# Side-chain replacements in a nanobody against a Trueperaceae N-acetyltransferase

A protein surface built from strands and loops poses a mixed chemical problem. Its nonpolar side chains favor being covered, while its exposed backbone groups and charges must give up water to meet a binder and need suitable partners in return. The site considered here, on an N-acetyltransferase from a Trueperaceae bacterium, has all of these features, and the binder is a nanobody of 124 residues.

Target sequence: MSRASSSSEPEVKHNPAQQRFEIVLEEGTAVLVYMKVGDTLIFHHTEVPEALEGKGLASLLAKTGLDFVRENHITAGALCPFVKGYVEKHPEYQDLIKLRH

Starting nanobody: QVQLQESGGGLVQAGGSLKLSCTASGLTGSSYLMGWFRQIARKKREFVASILWSSGEINYLDSVKGRFIISRDDAKNTLYLQMNSLKPEDTAVYYCAAIPESRLGFVTEDDFYWGQGTQVTVSS

Folding the sequences together gives this model.
């Protein structure tokens, strides 16, 4: 941890050992969990503790995870409903989805 | 059509072991990601373990690493989950799941082939 986040914008950390992106706050930890299959990260679980709901944390996690996929030149899968809905609302990430043949 | 049949669930004491089986029929010649998910009471279904059939690439949920072992028998089209050192928090309905590798992008639960589930209950 190189820096504590300010009260206005929490930091998303990537924990590759646990295959997740996480936001750690006093009230709890929000996570976006994936599994890596070949060149695809499959996001399969999003969890935000009840005390942290309504703060946009799931959207921040989804954005961070999808930006990571783009930066690493791989593709994404969206098994969890939140990430699927996020990609539907944010078409700029739809090029990251592995297309069916 | 693809069909999956689980077996091997039951009641076991904490610290015990169970081995789940999933026999698949109707698979095409394509590569599948196959795996196990579980539904703990009042929670959404969660990923447990997977194996990519063509390569043998394996993934585990972090909380089961070192205790659960996924494996396969290609000749029988059967997926296994050896569950050791079972804990009460492992109590769940366990589902076998399969999806062709070509369909892994932008999927929901409805895109997987699912078994009917097998109950695992771990008593304290």
């Amino acid at each position: 941890m190189s820096r504590a986040s300010s009260s206005s914008e929490p930091e998303v950390k990537h924990n590759p050992a646990q295959q997740r992106f996480e936001i750690v706050l006093e009230e709890g930890t929000a996570v976006l969990v994936y599994m890596k299959v070949g060149d695809t990260l499959i996001f399969h679980h999003t969890e935000v503790p009840e005390a942290l709901e309504g703060k946009g944390l799931a959207s921040l996690l989804a954005k961070t995870g999808l930006d990571f996929v783009r930066e690493n030149h791989i593709t994404a899968g969206a098994l969890c409903p939140f990430v699927k809905g996020y990609v539907e609302k944010h078409p700029e990430y739809q090029d990251l989805i592995k297309l069916r043949h | 059509q693809v069909q999956l049949q689980e077996s091997g669930g039951g009641l076991v004491q904490a610290g015990g072991s169970l081995k789940l089986s999933c026999t698949a029929s109707g698979l095409t010649g394509s590569s599948y990601l196959m795996g196990w998910f579980r539904q703990i009471a009042r929670k959404k279904r969660e990923f447990v373990a997977s194996i990519l059939w063509s390569s043998g690439e394996i993934n585990y949920l972090d909380s089961v690493k070192g205790r659960f072992i996924i494996s396969r028998d290609d000749a029988k089209n059967t997926l296994y989950l050896q569950m050791n050192s079972l804990k009460p928090e492992d109590t769940a309905v366990y589902y076998c799941a399969a999806i062709p590798e070509s369909r892994l992008g932008f999927v929901t639960e409805d895109d997987f082939y699912w078994g009917q589930g097998t109950q695992v209950t771990v008593s304290s």

All structures and binding outcomes below are computed, and none is measured. Residues are numbered sequentially along each chain, without an antibody numbering scheme.

At the start, the nanobody's CDR1, CDR2 and framework residue F47 cover the target strand bearing M35 and V37. CDR3 runs past target A78 and L79 toward K84 and I97. Each step modifies the running best, initially this design, and is compared with it.

## Step 1: L33I

Binder L33, in CDR1, rests against target V37. Replacing it with isoleucine is predicted to weaken binding, and the variant has no reliable modelled pose. The two residues are isomers, so the likely cause is shape: isoleucine branches next to the backbone and may fit this space less well.

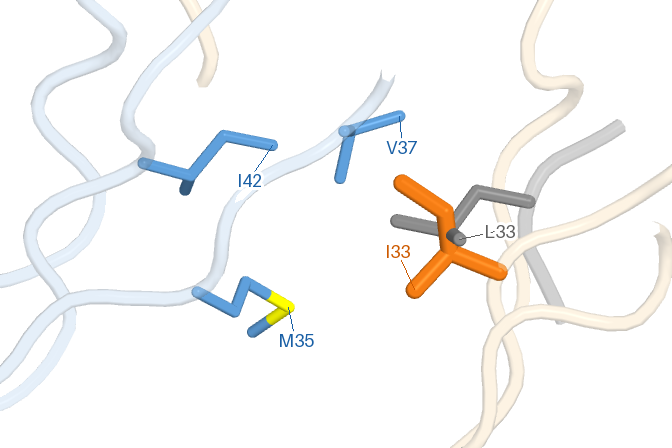
Binder L33I near target M35, V37 and I42, with the old side chain in gray, the new one in orange and target residues in blue. Dashes in these pictures mark polar contacts in a single prediction; the text goes by what most predictions agree on, which may be fewer bonds.

## Step 2: L33I/N59L

The same replacement is paired with leucine at CDR2 position 59, where asparagine touches target M35 and hydrogen-bonds to the backbone of K36. The pair ranks lower, again without a dependable pose. Leucine cannot make that hydrogen bond, but L33I is already unfavorable alone, so the effect of N59L is unresolved.

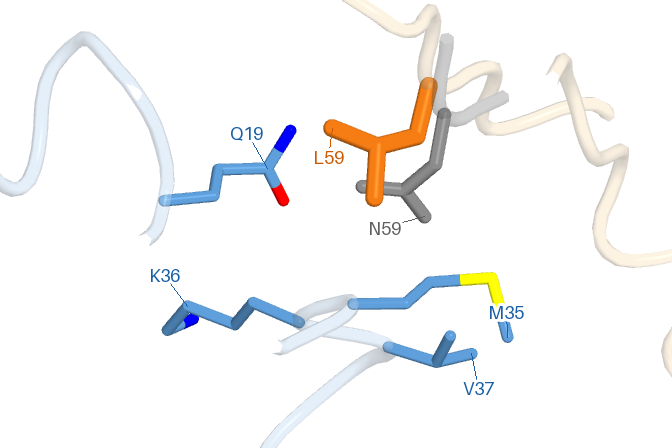
Binder N59L with target Q19, M35, K36 and V37.

## Step 3: S50D

S50, in the binder's CDR2, only grazes target M35. With aspartate here the nanobody is less likely to bind, by the model, and its placement is uncertain. A plausible reason is the cost of stripping water from a carboxylate beside a nonpolar methionine.

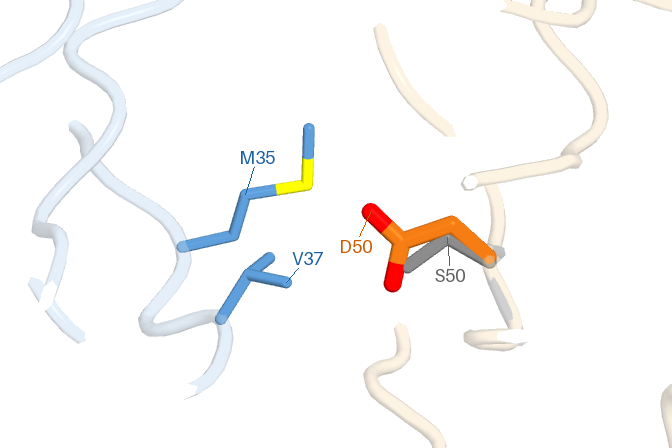
Binder S50D, laid onto the earlier design's pose, beside target M35 and V37.

## Step 4: S102L/F106M

Both positions lie in CDR3. S102 brushes the target's last residues, L99 to H101, while F106 lies against target K84, V87, E88 and I97. The variant ranks about level with the starting design and is not kept.

L102 finds no consistent partner. M106 contacts target L96 and I97, and its backbone hydrogen-bonds to that of A76. Binder N59 gains a hydrogen bond to target Q19 and binder D110 a salt bridge to K84, while binder E57 and V107 lose their packing on V37 and L79, respectively. These gains and losses may cancel.

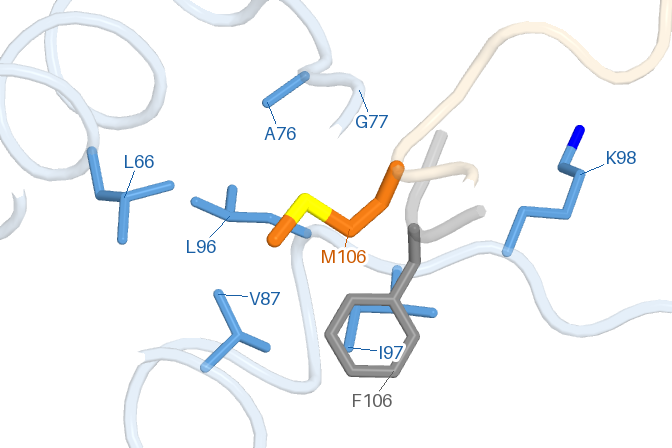
Binder F106M, with the old binder laid onto the new pose, among target residues including A76, V87, L96 and I97.

## Step 5: E109M

Binder E109, in CDR3, sits at the edge of target L79 with little contact. Methionine is predicted to strengthen binding, and E109M enters the running best.

M109 settles against L79, which binder F37 and F112 also touch in the starting design. The gain probably comes from exchanging a charge for a flexible nonpolar chain that helps bury this leucine. Elsewhere, binder N59 acquires a hydrogen bond to target Q19, and binder E57 slips off V37.

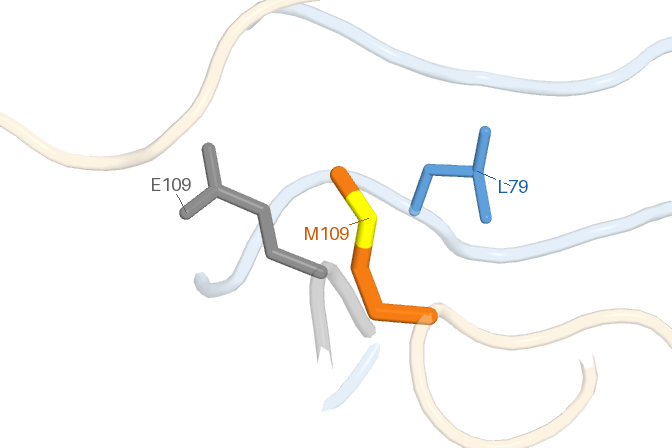
Binder E109M beside target L79.

## Step 6: L52M/N59G

In CDR2, L52 covers target V37, and N59 now engages target Q19, M35 and the K36 backbone. The double replacement is expected to reduce affinity and yields no trustworthy pose. Glycine removes the side chain behind those N59 contacts, and methionine changes the fit against V37, so either could be responsible.

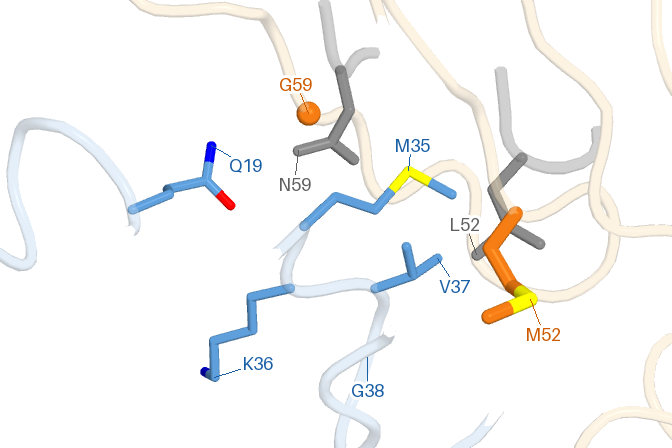
Binder L52M/N59G with target Q19 and M35 through G38.

## Step 7: E57Y

Binder E57, also in CDR2, hydrogen-bonds to the backbone of target G38. The tyrosine variant ranks lower and cannot be placed with confidence. A bulky ring may be unable to reproduce the polar contact made by a slender, flexible side chain, although there is no pose to confirm this.

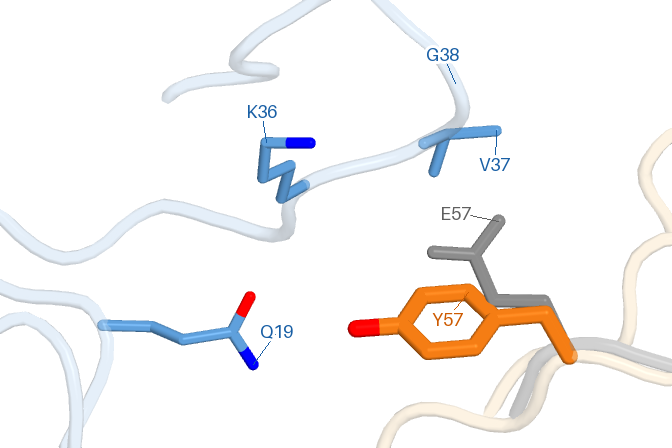
Binder E57Y near target Q19, K36, V37 and G38.

## Step 8: L33M/N59T

This step alters binder L33, which lies on target V37, together with binder N59, the partner of target Q19, M35 and K36. Binding is predicted to weaken, and no convincing pose emerges. Threonine is polar but branched and shorter in reach than asparagine, so it may miss those partners. This pair alone cannot assign the loss to either replacement.

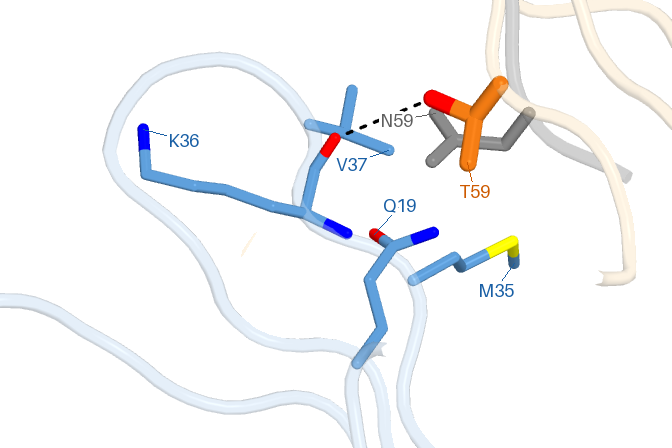
Binder N59T with target Q19, M35, K36 and V37.

## Step 9: F106G

In the running best, the ring of CDR3 residue F106 leans on target I97 and K98. Glycine is expected to enhance affinity by a large margin, and F106G is carried forward with E109M.

The G106 backbone hydrogen-bonds to the backbones of target A76 and K98. Binder D110 gains a salt bridge to target K84, while binder N59 loses its bond to K36. Removing the side chain probably lets the loop lie close enough to pair with the target on both sides. Methionine in step 4 reaches A76 but lacks the K98 bond, which fits this reading.

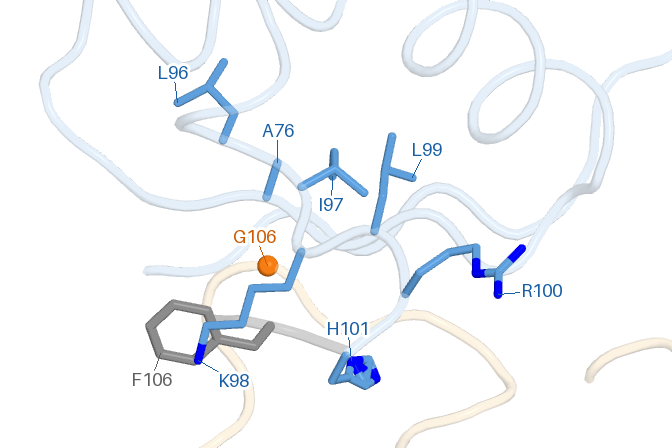
Binder F106G with target A76 and L96 through H101.

## Step 10: L33M/T108I

Methionine again replaces binder L33, on target V37, now alongside isoleucine at CDR3 residue T108, which skims target A78, L79, I97 and K98. Predicted binding is essentially unchanged, and the running best stands.

M33 touches both V37 and I42 of the target, I108 remains peripheral, and the salt bridge from binder D110 to target K84 disappears. Methionine therefore seems tolerable at position 33. That casts suspicion on N59T in step 8, although the designs also differ at positions 106 and 108.

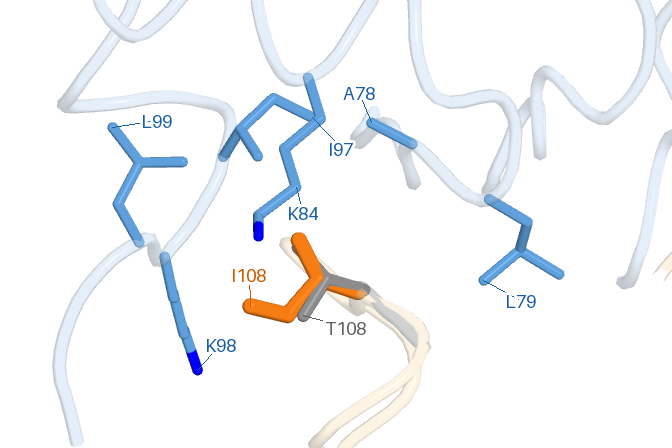
Binder T108I near target A78, L79, K84 and I97 through L99.

## Step 11: E57R/G105D

Binder E57 bonds to the target G38 backbone, and G105 in CDR3 lies loosely near target T40, T75, A76 and K98. The variant ranks about the same and is set aside.

R57 bonds to the backbone of target K36 instead, and D105 rests on T75. Binder L33, L61 and L104 gain contact with target M35, H45 and I42, respectively, while binder V107 loses I42. The interface appears to rearrange without net benefit.

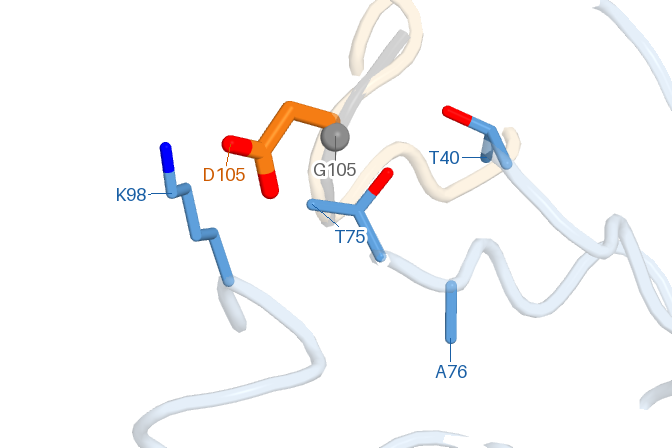
Binder G105D with target T40, T75, A76 and K98.

## Step 12: E57Q

Here binder E57, the partner of the target G38 backbone, is replaced alone by its neutral amide counterpart. Expected affinity holds steady, and glutamate is retained.

Like arginine, Q57 switches to the target K36 backbone. Binder L61 and L104 shift as in step 11, V107 again leaves I42, and binder S50 closes on target M35. Since acidic, basic and neutral residues all appear acceptable, a flexible polar chain may matter more here than charge.

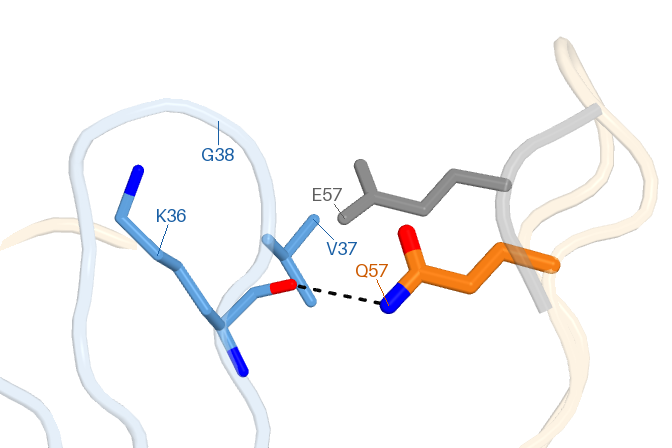
Binder E57Q beside target K36, V37 and G38.

## Step 13: N59R

Binder N59 hydrogen-bonds to target Q19 and lies against M35. Arginine makes the design less likely to bind, by the model.

R59 nevertheless keeps both interactions. Binder L61, L104 and T108 gain contact with target H45, I42 and K84, respectively, and binder V107 loses I42. These contacts do not explain the decline. Every variant tried at position 59 ranks lower, which suggests a preference for asparagine, though only this one isolates the position.

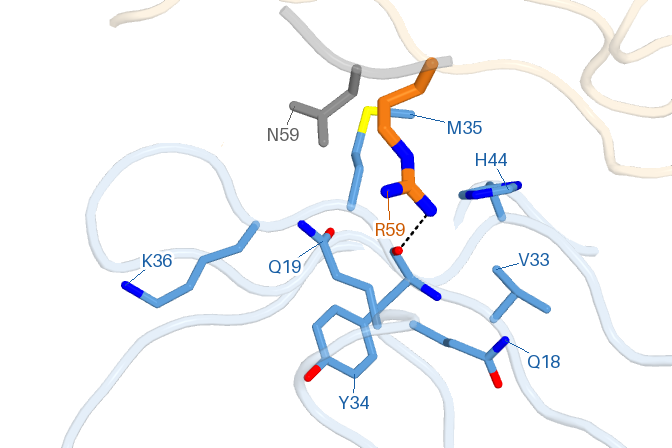
Binder N59R among target residues including Q19, M35, K36 and H44.

## Step 14: S50N

Binder S50 makes only glancing contact with target M35. Asparagine leaves the ranking about where it is and is not adopted.

N50 is just as marginal to M35, and binder D110 gains a hydrogen bond to target R100 involving the backbone. Asparagine is close to aspartate in size, so charge is the likelier problem in step 3, with the caveat that the parent designs differ.

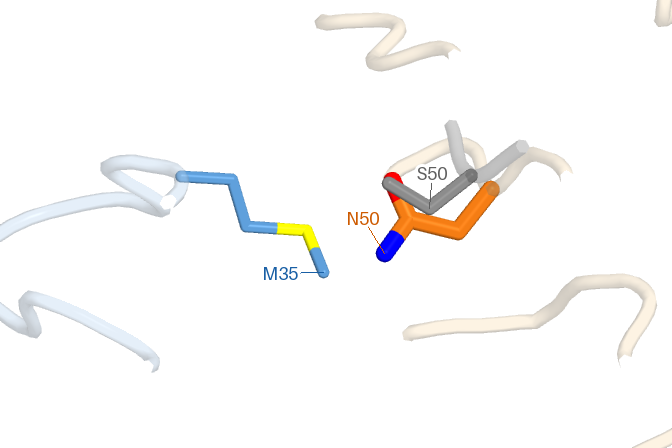
Binder S50N beside target M35.

## Step 15: R103E/G105P

In CDR3, R103 has no persistent target contact, and G105 only brushes target T40, T75, A76 and K98. The pair is predicted to strengthen binding, and both replacements join the running best.

E103 makes a backbone hydrogen bond to target K98, and P105 sits against T75. Glutamate may suit the basic neighborhood of target K98 and R100, the latter being close to binder R103 in the starting design. Proline may hold the loop in its bound shape. Neither replacement is tested alone, so the credit cannot be divided.

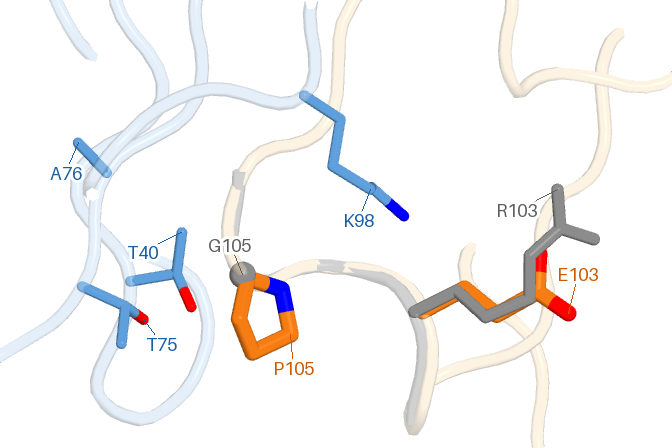
Binder R103E/G105P with target T40, T75, A76 and K98.

## Step 16: G106D

Binder G106 pairs through its backbone with target A76 and K98. Aspartate is expected to reduce affinity, so glycine stays.

D106 keeps the A76 bond, touches target I97 and K98, hydrogen-bonds to K98 and R100, and forms a salt bridge with R100. However, the direct backbone pairing with K98 is gone, as is the bond from binder E103 to K98. As with phenylalanine and methionine, a side chain here seems to obstruct that pairing, and the added contacts apparently fail to compensate.

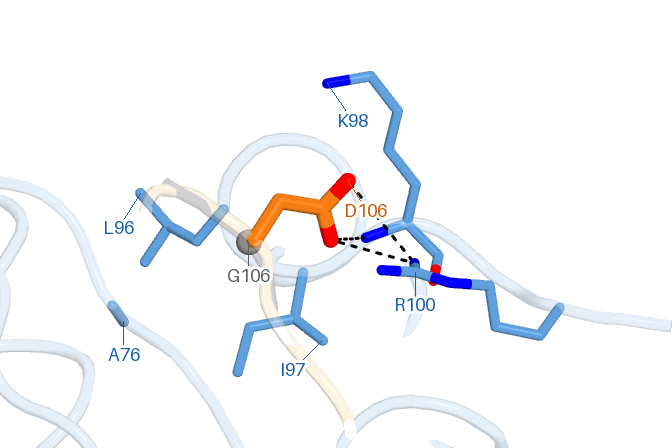
Binder G106D with target A76, L96, I97, K98 and R100.

## Step 17: D110S

Binder D110, in CDR3, forms a salt bridge with target K84. Serine has no appreciable effect on predicted binding, and the running best is unchanged.

S110 loses the bridge and merely grazes target H101. The ion pair probably contributes little, as is common when water competes for both charges.

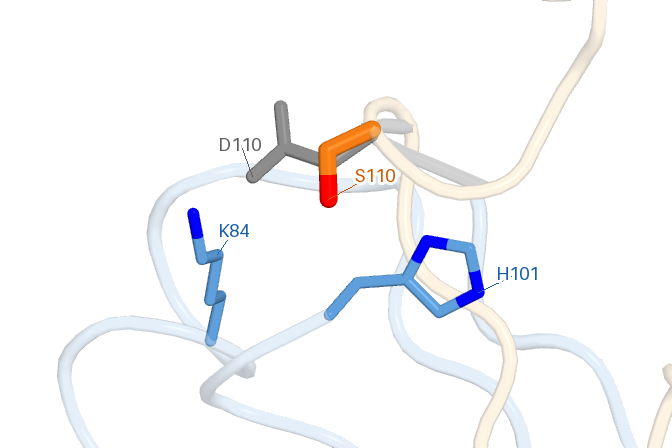
Binder D110S near target K84 and H101.

## The final design and the preferences of the site

The best design overall is R103E/G105P/F106G/E109M, with every replacement in CDR3. It ranks far above the starting nanobody and has a confidently predicted interface.

Final nanobody: QVQLQESGGGLVQAGGSLKLSCTASGLTGSSYLMGWFRQIARKKREFVASILWSSGEINYLDSVKGRFIISRDDAKNTLYLQMNSLKPEDTAVYYCAAIPESELPGVTMDDFYWGQGTQVTVSS

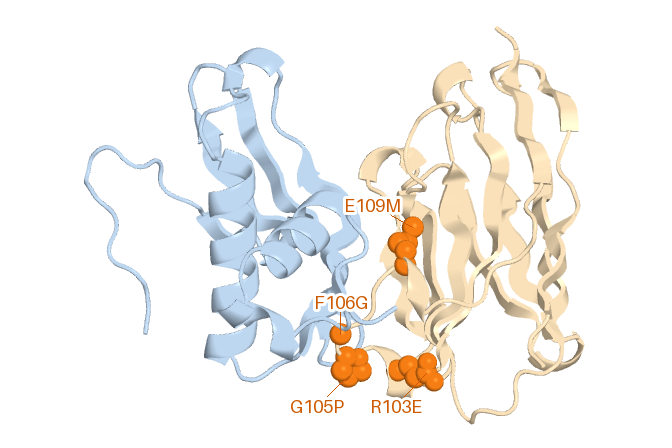
The final complex, with the target in pale blue, the binder in pale orange and side chains that differ from the start as orange spheres.

The predictions favor, above all, a CDR3 that meets the target backbone to backbone. Glycine at binder position 106 pairs with target A76 and K98, and binder V107 continues the pairing with A78 while touching I42. Glutamate at 103 and proline at 105 are favored together, engaging target K98 and T75.

Nonpolar side chains cover much of the remaining site. Target L79 is best served by methionine at binder position 109, alongside binder F37 and F112. Binder L52 and L104 cover target V37, binder F47 covers target M35 and H44, and binder K44 rests against target P81. Among the polar positions, the model prefers asparagine at 59, facing target Q19 and M35, accepts flexible polar residues at 57, and depends little on the salt bridge from 110.

The predictions argue against a side chain at binder position 106, even one that adds a salt bridge. They also disfavor isoleucine at 33, aspartate at 50, tyrosine at 57 and arginine at 59.